# Tuning a minibinder against a soc-2 homolog

The target is the leucine-rich repeat protein soc-2 homolog from Ditrysia, possibly just one domain of it: MDYGKIANNVLHWNYRGFTEFPLQCLHGEEDEITDIYLKENLISRIPSDIGKLNNLESLYLSGNDITELPREISKLTRLKCLDLSGNRLQYIPDEIGEVRNLKFLILDENEVCELPLRIAELRMLRYLSVCGNHVVDMVCF

The starting binder has 64 residues: MKKKYEIITVSIDVSKEDLKKVKNQITDVFKVKLGFKNLTILPTKPPKDDNTYRLRFIFIREVD

The predicted pose of the binder on its target:
């Protein structure tokens, strides 16, 4: 199984033409992965099994076709960086507030109209970018 | 004398119609609820649209 070397627990999957998040390729290595680069693929959905990646710290999904962020994002308690720029997101679930270690949240170039008020619970947050959207309000969902 | 700071930057595009409301909501979250100070909040225009403004915030707070 050659999805690139797992050097430093990093998956280098940019520009691979994936149409699905290749989570099944991690066969028993879920606890070893800290960083996933999936920039510029054709992924439309993040599977709910993303929550099994207990040690994930960085997830780069810019330039895909993702339409929603699953609520299981809340299980990624070590996640520090989430880049979803250049996707098709219309909403960010309230559960984003449960990703307590999140430092960088990049949502540029999506279709987001409202931000969840639970962003206030992200006490580690250092960078929030929501450029190229149509945000009109912050709300409870 | 050892001073440490936390800095949060926020960038967001907002229509002219919603500018004041969204600015106040972002400020409420980071300044009022989380205790940050604003360093700068100057709306700028993205290059493509006269009805859209880019808000850029730099929030800072001292930590011990």
């Amino acid at each position: 199984m050659d999805y690139g070397k797992i050097a430093n627990n990093v998956l280098h999957w940019n520009y691979r033409g994936f149409t699905e998040f290749p989570l099944q390729c991690l066969h028993g290595e879920e606890d070893e992965i800290t960083d996933i680069y999936l920039k510029e693929n054709l992924i439309s959905r993040i599977p709910s099994d993303i929550g099994k990646l207990n040690n994930l710290e960085s997830l780069y999904l810019s330039g895909n076709d993702i339409t929603e962020l699953p609520r299981e994002i809340s299980k990624l308690t070590r996640l520090k960086c989430l880049d979803l720029s250049g996707n098709r997101l219309q909403y960010i679930p309230d559960e984003i507030g449960e990703v307590r270690n999140l430092k960088f949240l990049i949502l540029d170039e999506n279709e987001v109209c409202e931000l969840p008020l639970r962003i206030a619970e992200l006490r580690m947050l250092r960078y929030l970018s929501v450029c190229g959207n149509h945000v009109v309000d912050m709300v409870c969902f | 004398m050892k001073k440490k700071y936390e800095i949060i930057t926020v960038s967001i595009d907002v229509s002219k119609e919603d500018l004041k409301k969204v600015k106040n909501q972002i400020t409420d979250v980071f300044k009022v609820k989380l205790g940050f100070k604003n360093l700068t909040i100057l709306p700028t225009k993205p290059p493509k649209d006269d009805n859209t403004y880019r808000l850029r915030f730099i929030f800072i707070r001292e930590v011990d």

The site lies near the end of the target chain. It takes in a helical patch around Ala120, a strand from Tyr127 to Val130, and the stretch from Val135 to Met138, with Arg123, Leu125 and Arg126 in a connecting loop.

All structures and outcomes here are computed, and none is measured. Each round tests one or two substitutions against the reference, meaning the best design so far. The first reference is the starting binder, which the prediction cannot place reliably on the target.

## 1. What does I7L do in the first strand?

The binder's Ile7 has no contacts that can be assigned yet. With leucine there, predicted affinity is about the same. The pose remains uncertain, and Ile7 stays.

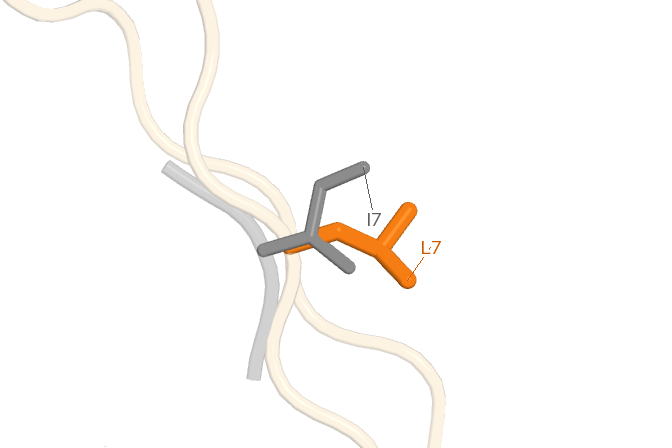
The I7L site, with no target residue near enough to draw; in all close-ups the old side chain is gray, the new one orange and target residues blue. Only one of the repeated predictions is pictured each time, with dashes for its possible hydrogen bonds; the text follows the consensus of the predictions, so the two can differ.

## 2. How does I12R/D13S fare?

Ile12 and Asp13 sit farther along the same binder strand, also without known partners. The variant is predicted to bind worse and is dropped. It has no reliable pose either, so contacts cannot explain the decline.

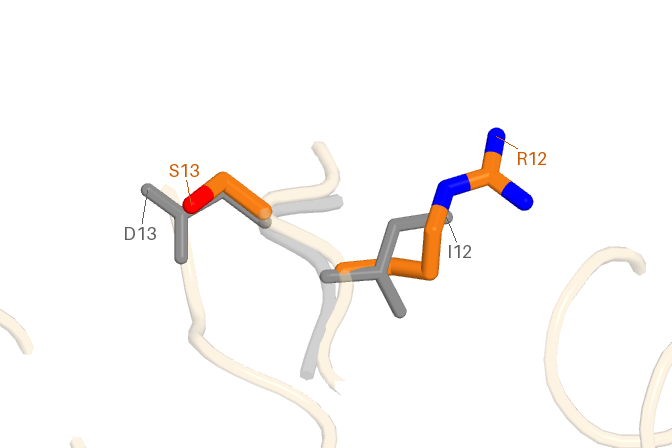
I12R/D13S in an overlay of the two binders, with no target residue near enough to draw.

## 3. What happens with I8L?

The binder's Ile8 is another first-strand residue with no assignable contacts. Predicted affinity rises, and I8L enters the reference.

A credible pose now appears, with Leu8 lying against the target's Leu125, Arg126 and Tyr127. Leucine branches one carbon farther from the backbone than isoleucine, which may fit this surface more comfortably.

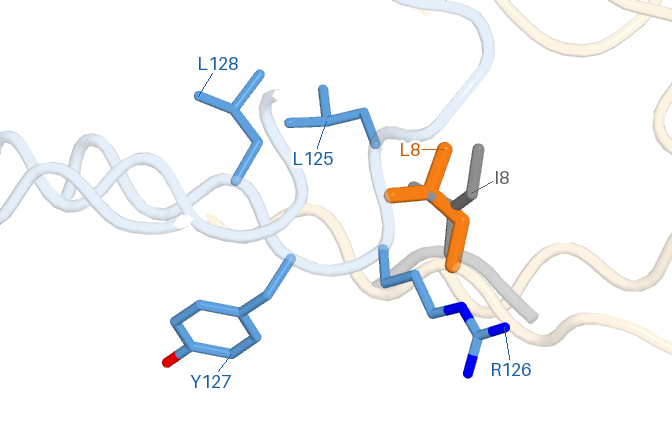
I8L beside target residues Leu125, Arg126, Tyr127 and Leu128.

## 4. What does I26Q do in the helix?

Ile26, in the binder's helix, rests on the target's Met138. The glutamine variant is inferior by the score and loses its well-defined pose. A polar amide is probably a poor partner for methionine's greasy side chain, and Ile26 stays.

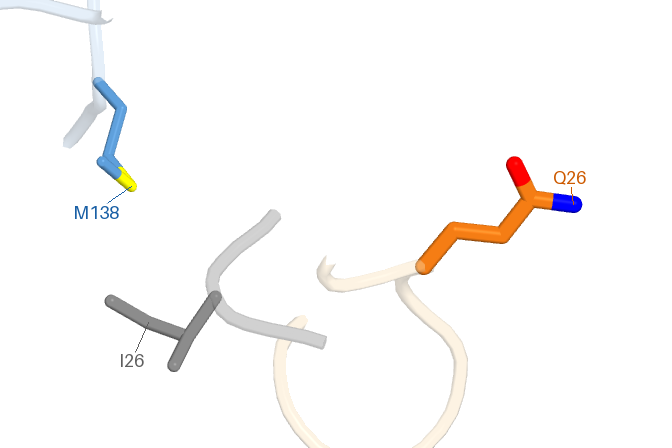
I26Q in an overlay of the two binders, with target Met138.

## 5. What comes of D18H?

The binder's Asp18, earlier in the helix, leans on the target's Val136. The histidine variant is predicted to bind better and becomes the reference.

His18 keeps that contact, and the binder's Lys21 gains a salt bridge to the target's Asp137. Removing a negative charge from beside a hydrophobic valine and near an aspartate plausibly helps.

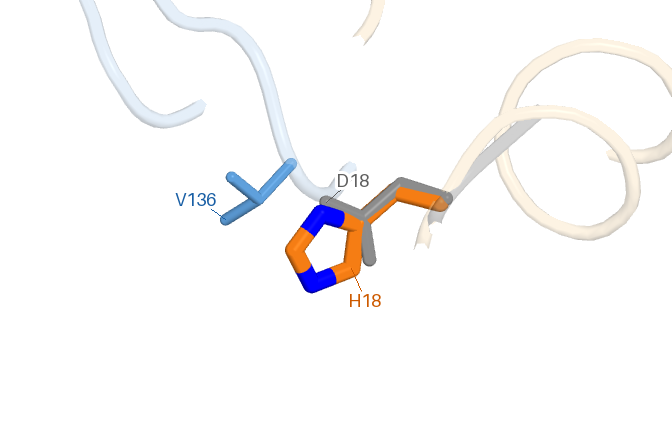
D18H beside target Val136.

## 6. How does V14E fare?

Val14, in the binder's first strand, only grazes the target's Val135. Predicted affinity falls sharply, so valine stays.

Glu14 grazes Val135 too, but contacts shift elsewhere. The binder's Glu6 stops packing on Arg126, Leu8 leaves Tyr127, and Lys21 loses its hydrogen bond to the Val136 backbone, while Ser11 gains contact with Ser129. The new charge may unsettle how the strand and helix sit on the target.

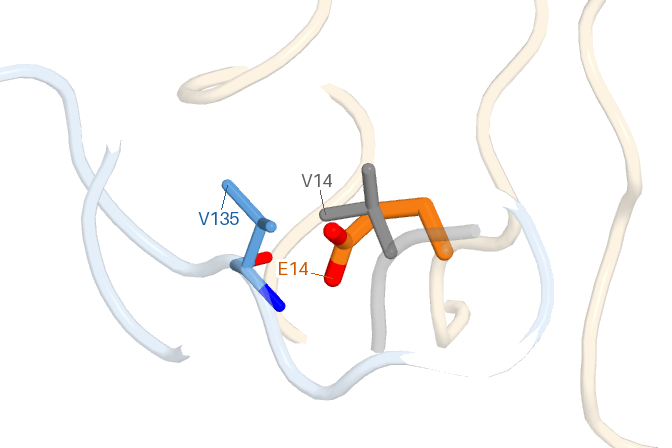
V14E beside target Val135.

## 7. What happens with V29A/D50P?

The binder's Val29, in the helix, contacts the target's Ala120 and Met138, while Asp50 lies in a loop with no lasting target contact. The pair is superior by the score, and both substitutions are carried forward.

Ala29 only brushes valine's former partners, and Pro50 stays clear of the target. Binder Ser11 gains contact with Ser129 as Leu8 loses Tyr127. A smaller side chain may let the helix settle, or proline may stiffen the loop, but this round cannot separate the two.

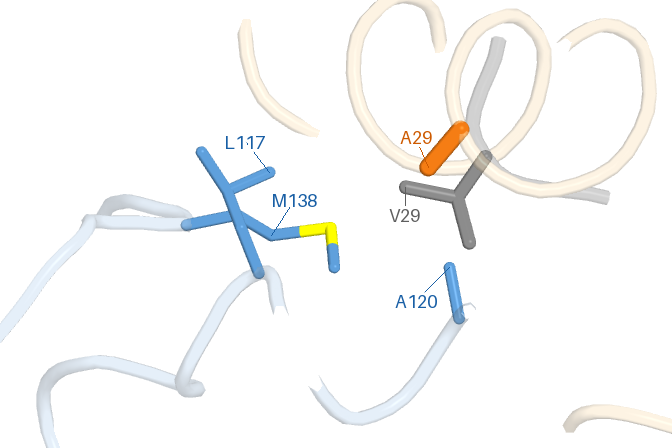
V29A with target residues Leu117, Ala120 and Met138.

## 8. What does L8E/I26D do?

In the reference, the binder's Leu8 lies against the target's Leu125 and Arg126, and Ile26 against Met138. The variant is predicted to bind far worse and is discarded.

No dependable pose remains. Two hydrophobic contacts have been handed to carboxylates, which are costly to strip of water. That reading agrees with round 4, although the share due to each substitution is unknown.

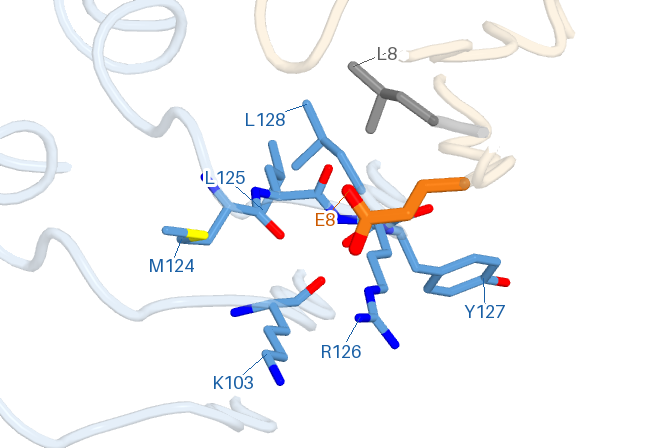
L8E in an overlay of the two binders, with nearby target residues including Leu125, Arg126 and Tyr127.

## 9. What comes of H18F?

The binder's His18 rests on the target's Val136. Phenylalanine leaves predicted affinity essentially unchanged, so histidine stays.

Phe18 makes the same contact, while binder Leu8 regains Tyr127 and Ser11 loses Ser129. Since both rings do equally well, the gain in round 5 may owe more to removing aspartate than to anything special about histidine.

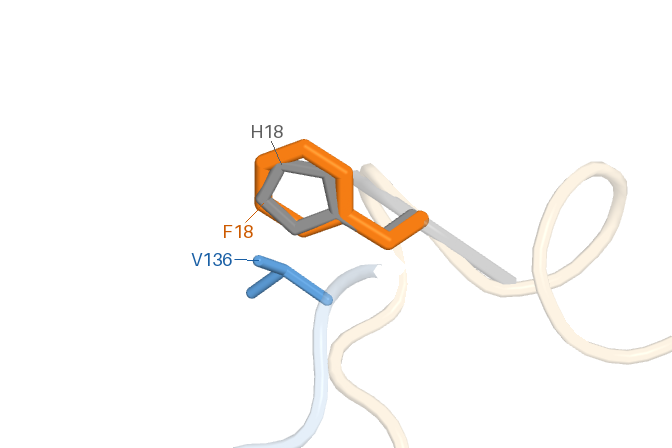
H18F beside target Val136.

## 10. How does V10I fare?

Val10, in the binder's first strand, sits against the target's Leu128. The variant is level with the reference by the score and is not kept. Ile10 also meets Leu128, while binder Ser11 loses contact with Ser129. The extra carbon seems tolerated without adding anything useful.

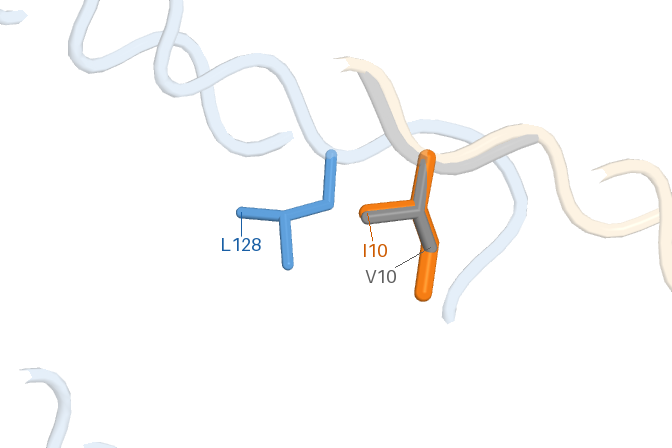
V10I beside target Leu128.

## 11. What happens with R61E?

Arg61, in the binder's third strand, hydrogen-bonds to the backbone of the target's Arg123, which also brings two positive charges close together. Predicted affinity hardly moves, and Arg61 remains.

Glu61 finds no lasting partner, and binder Leu34 loses contact with Ala120. Relief from charge repulsion may roughly cancel the lost contacts.

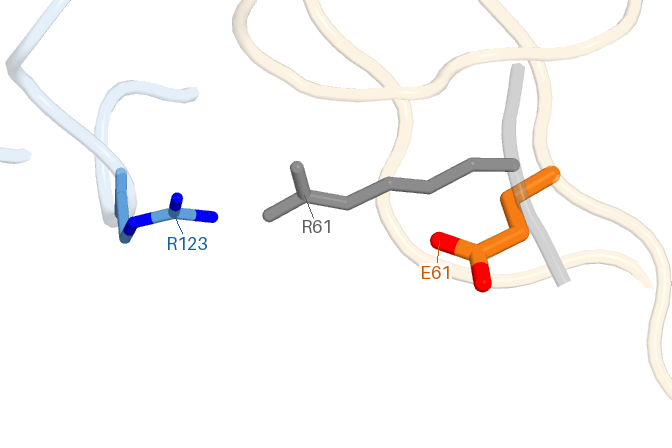
R61E beside target Arg123.

## 12. What does S11E/K33N do?

The binder's Ser11 forms backbone hydrogen bonds with the target's Leu128 and Val130 and touches Ser129. Lys33, in the helix, skims Leu117, Ala120 and Arg123. Predicted affinity rises, and both substitutions join the reference.

Glu11 keeps the backbone bonds, and now lies against Tyr127 and hydrogen-bonds to it. Asn33 settles onto Ala120, with no positive charge to clash with Arg123. Either change could account for the gain, as neither is tested alone.

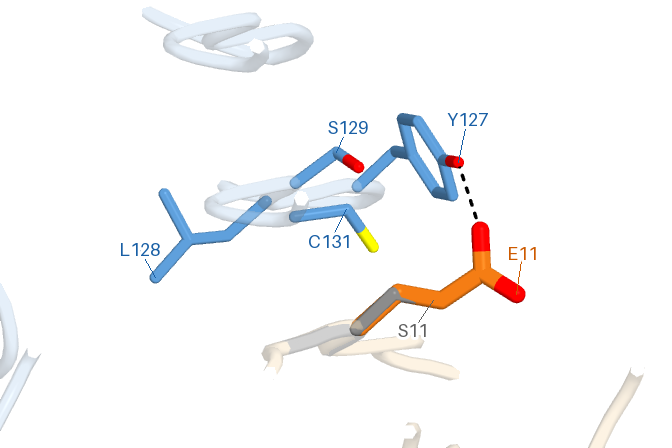
S11E with target residues Tyr127, Leu128, Ser129 and Cys131.

## 13. What comes of I7V?

The binder's Ile7 makes only glancing contact with the target's Arg126. The valine variant is predicted to bind about as well and is set aside. Val7 brushes Leu125 and Arg126. Together with round 1, this suggests a peripheral position that accepts similar aliphatic side chains.

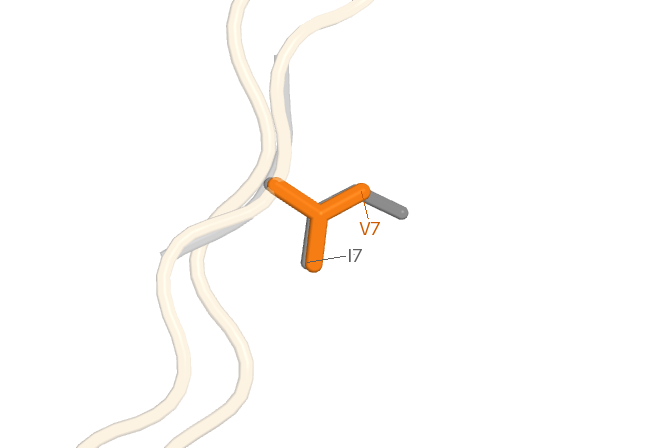
The I7V site, with no target residue near enough to draw.

## 14. How does T9F/K21G fare?

The binder's Thr9 pairs through its backbone with the target's Arg126 and Leu128 and rests on Tyr127. Lys21 hydrogen-bonds to the Val136 backbone. The variant is inferior by the score, and neither substitution is kept.

Phe9 preserves threonine's contacts, whereas Gly21 no longer holds the target. The missing bond and glycine's tendency to weaken helices make K21G the likelier cause, though the bulk of Phe9 could also contribute.

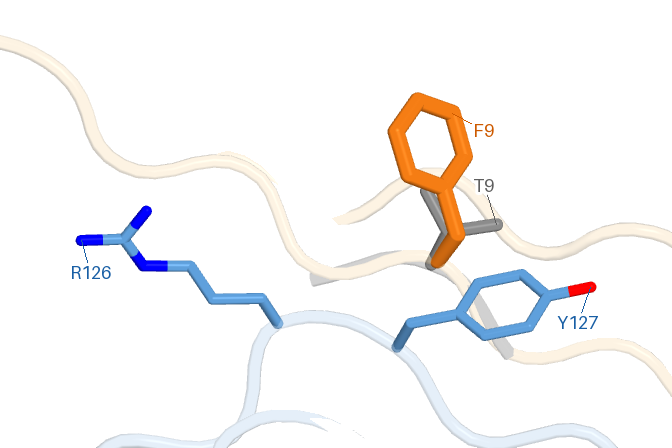
T9F beside target residues Arg126 and Tyr127.

## 15. What happens with K21R?

This time the binder's Lys21, with its bond to the target's Val136 backbone, changes alone. Predicted affinity holds steady, and lysine stays.

Arg21 makes the same bond, while binder Leu34 loses contact with Leu122. Either long, positively charged hydrogen-bond donor appears able to do the job.

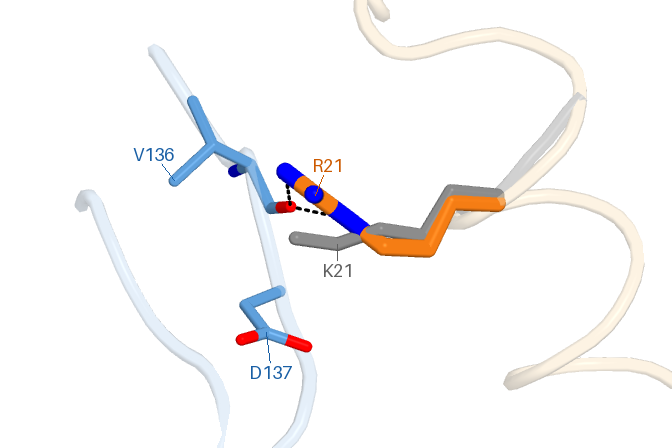
K21R beside target residues Val136 and Asp137.

## 16. What does P46L do in a loop?

The binder's Pro46 has no persistent contact with the target. The leucine variant is predicted to bind better and becomes the reference. Leu46 has no steady partner on the target either, so contacts do not explain the gain. An effect on the binder's own fold is possible.

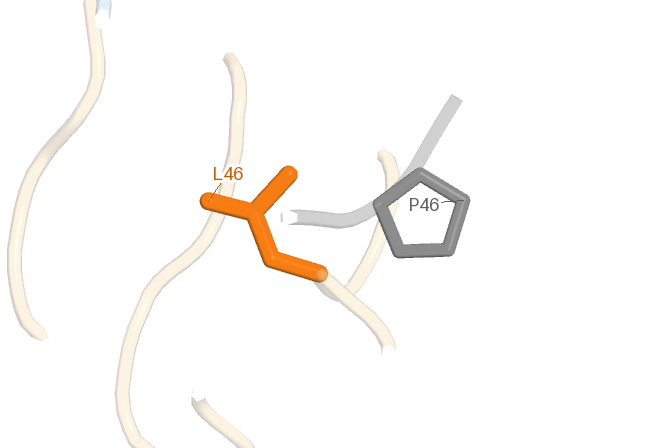
The P46L site, with no target residue near enough to draw.

## 17. What comes of V10I on this reference?

The binder's Val10 still sits against the target's Leu128, but three other positions have changed since round 10. Again the score shows no real difference, and valine stays. Ile10 keeps the Leu128 contact, while binder Leu8 slips off Tyr127. The two branched residues look interchangeable here.

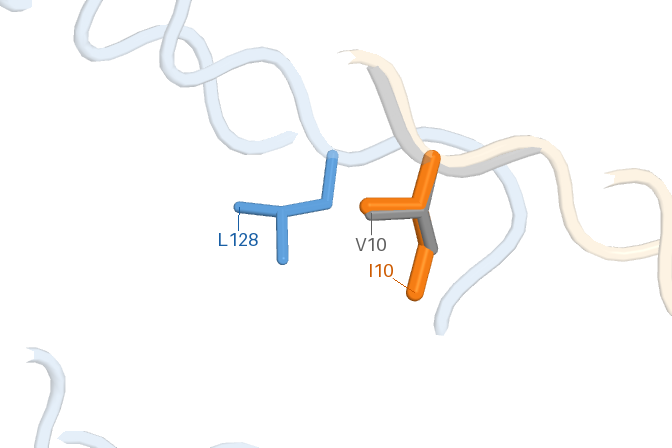
V10I with target Leu128.

## 18. How does E6D/T52W fare?

The binder's Glu6 lies against the target's Arg126 and forms a salt bridge with it. Thr52, in the third strand, has no regular target contact. Predicted affinity stays about level, so the reference stands.

The shorter Asp6 loses Arg126 and Leu8 loses Tyr127, but Trp52 reaches the target's His134. The losses and the gain may offset each other, or none may matter much.

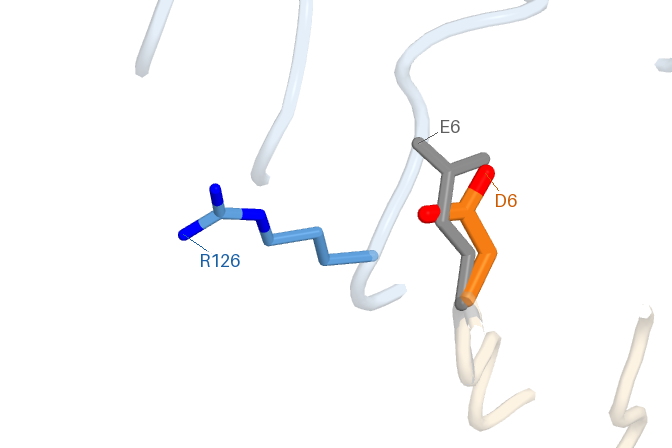
E6D beside target Arg126.

## What this target wants from a binder

The best design is the round 16 reference, carrying I8L/S11E/D18H/V29A/K33N/P46L/D50P. It is predicted to bind far better than the starting binder, with a confidently modelled interface.

Its sequence is: MKKKYEILTVEIDVSKEHLKKVKNQITDAFKVNLGFKNLTILPTKLPKDPNTYRLRFIFIREVD

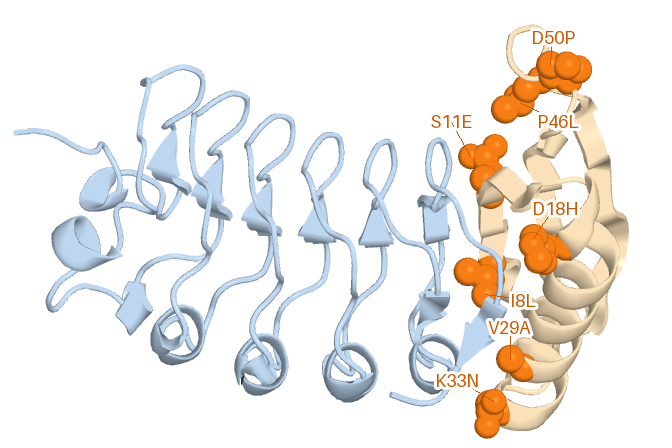
The final complex, with the target pale blue, the binder pale orange and side chains that differ from the start as orange spheres.

The predictions favor a binder strand that pairs with the target's strand, through backbone hydrogen bonds from positions 9 and 11 to Arg126, Leu128 and Val130. Along it, they favor leucine at 8 against Leu125, Arg126 and Tyr127, and valine or isoleucine at 10 against Leu128. In the final model, binder Glu11 bonds to Tyr127, Glu6 pairs with Arg126, and Ile12 covers Val130 and Val135.

In the binder's helix, the predictions favor a ring such as histidine or phenylalanine at 18 against Val136, lysine or arginine at 21 to reach that residue's backbone, and hydrophobic isoleucine at 26 against Met138. Compact Ala29 and Asn33 fit beside Met138 and Ala120 respectively, although each arrived with a second substitution. Binder Val22, Gln25, Phe30 and Leu34 extend the helix's contact surface but are untested.

The changes to avoid, by these predictions, are mainly polar or charged groups on the hydrophobic face: glutamine at 26, glutamate at 14, aspartate at 18, and acids at 8 and 26 together. I12R/D13S and T9F/K21G are also disfavored as pairs. Extra bulk at 10 and charge reversal at 61 bring no predicted gain, while the result at 46 suggests that loops away from the interface deserve attention too.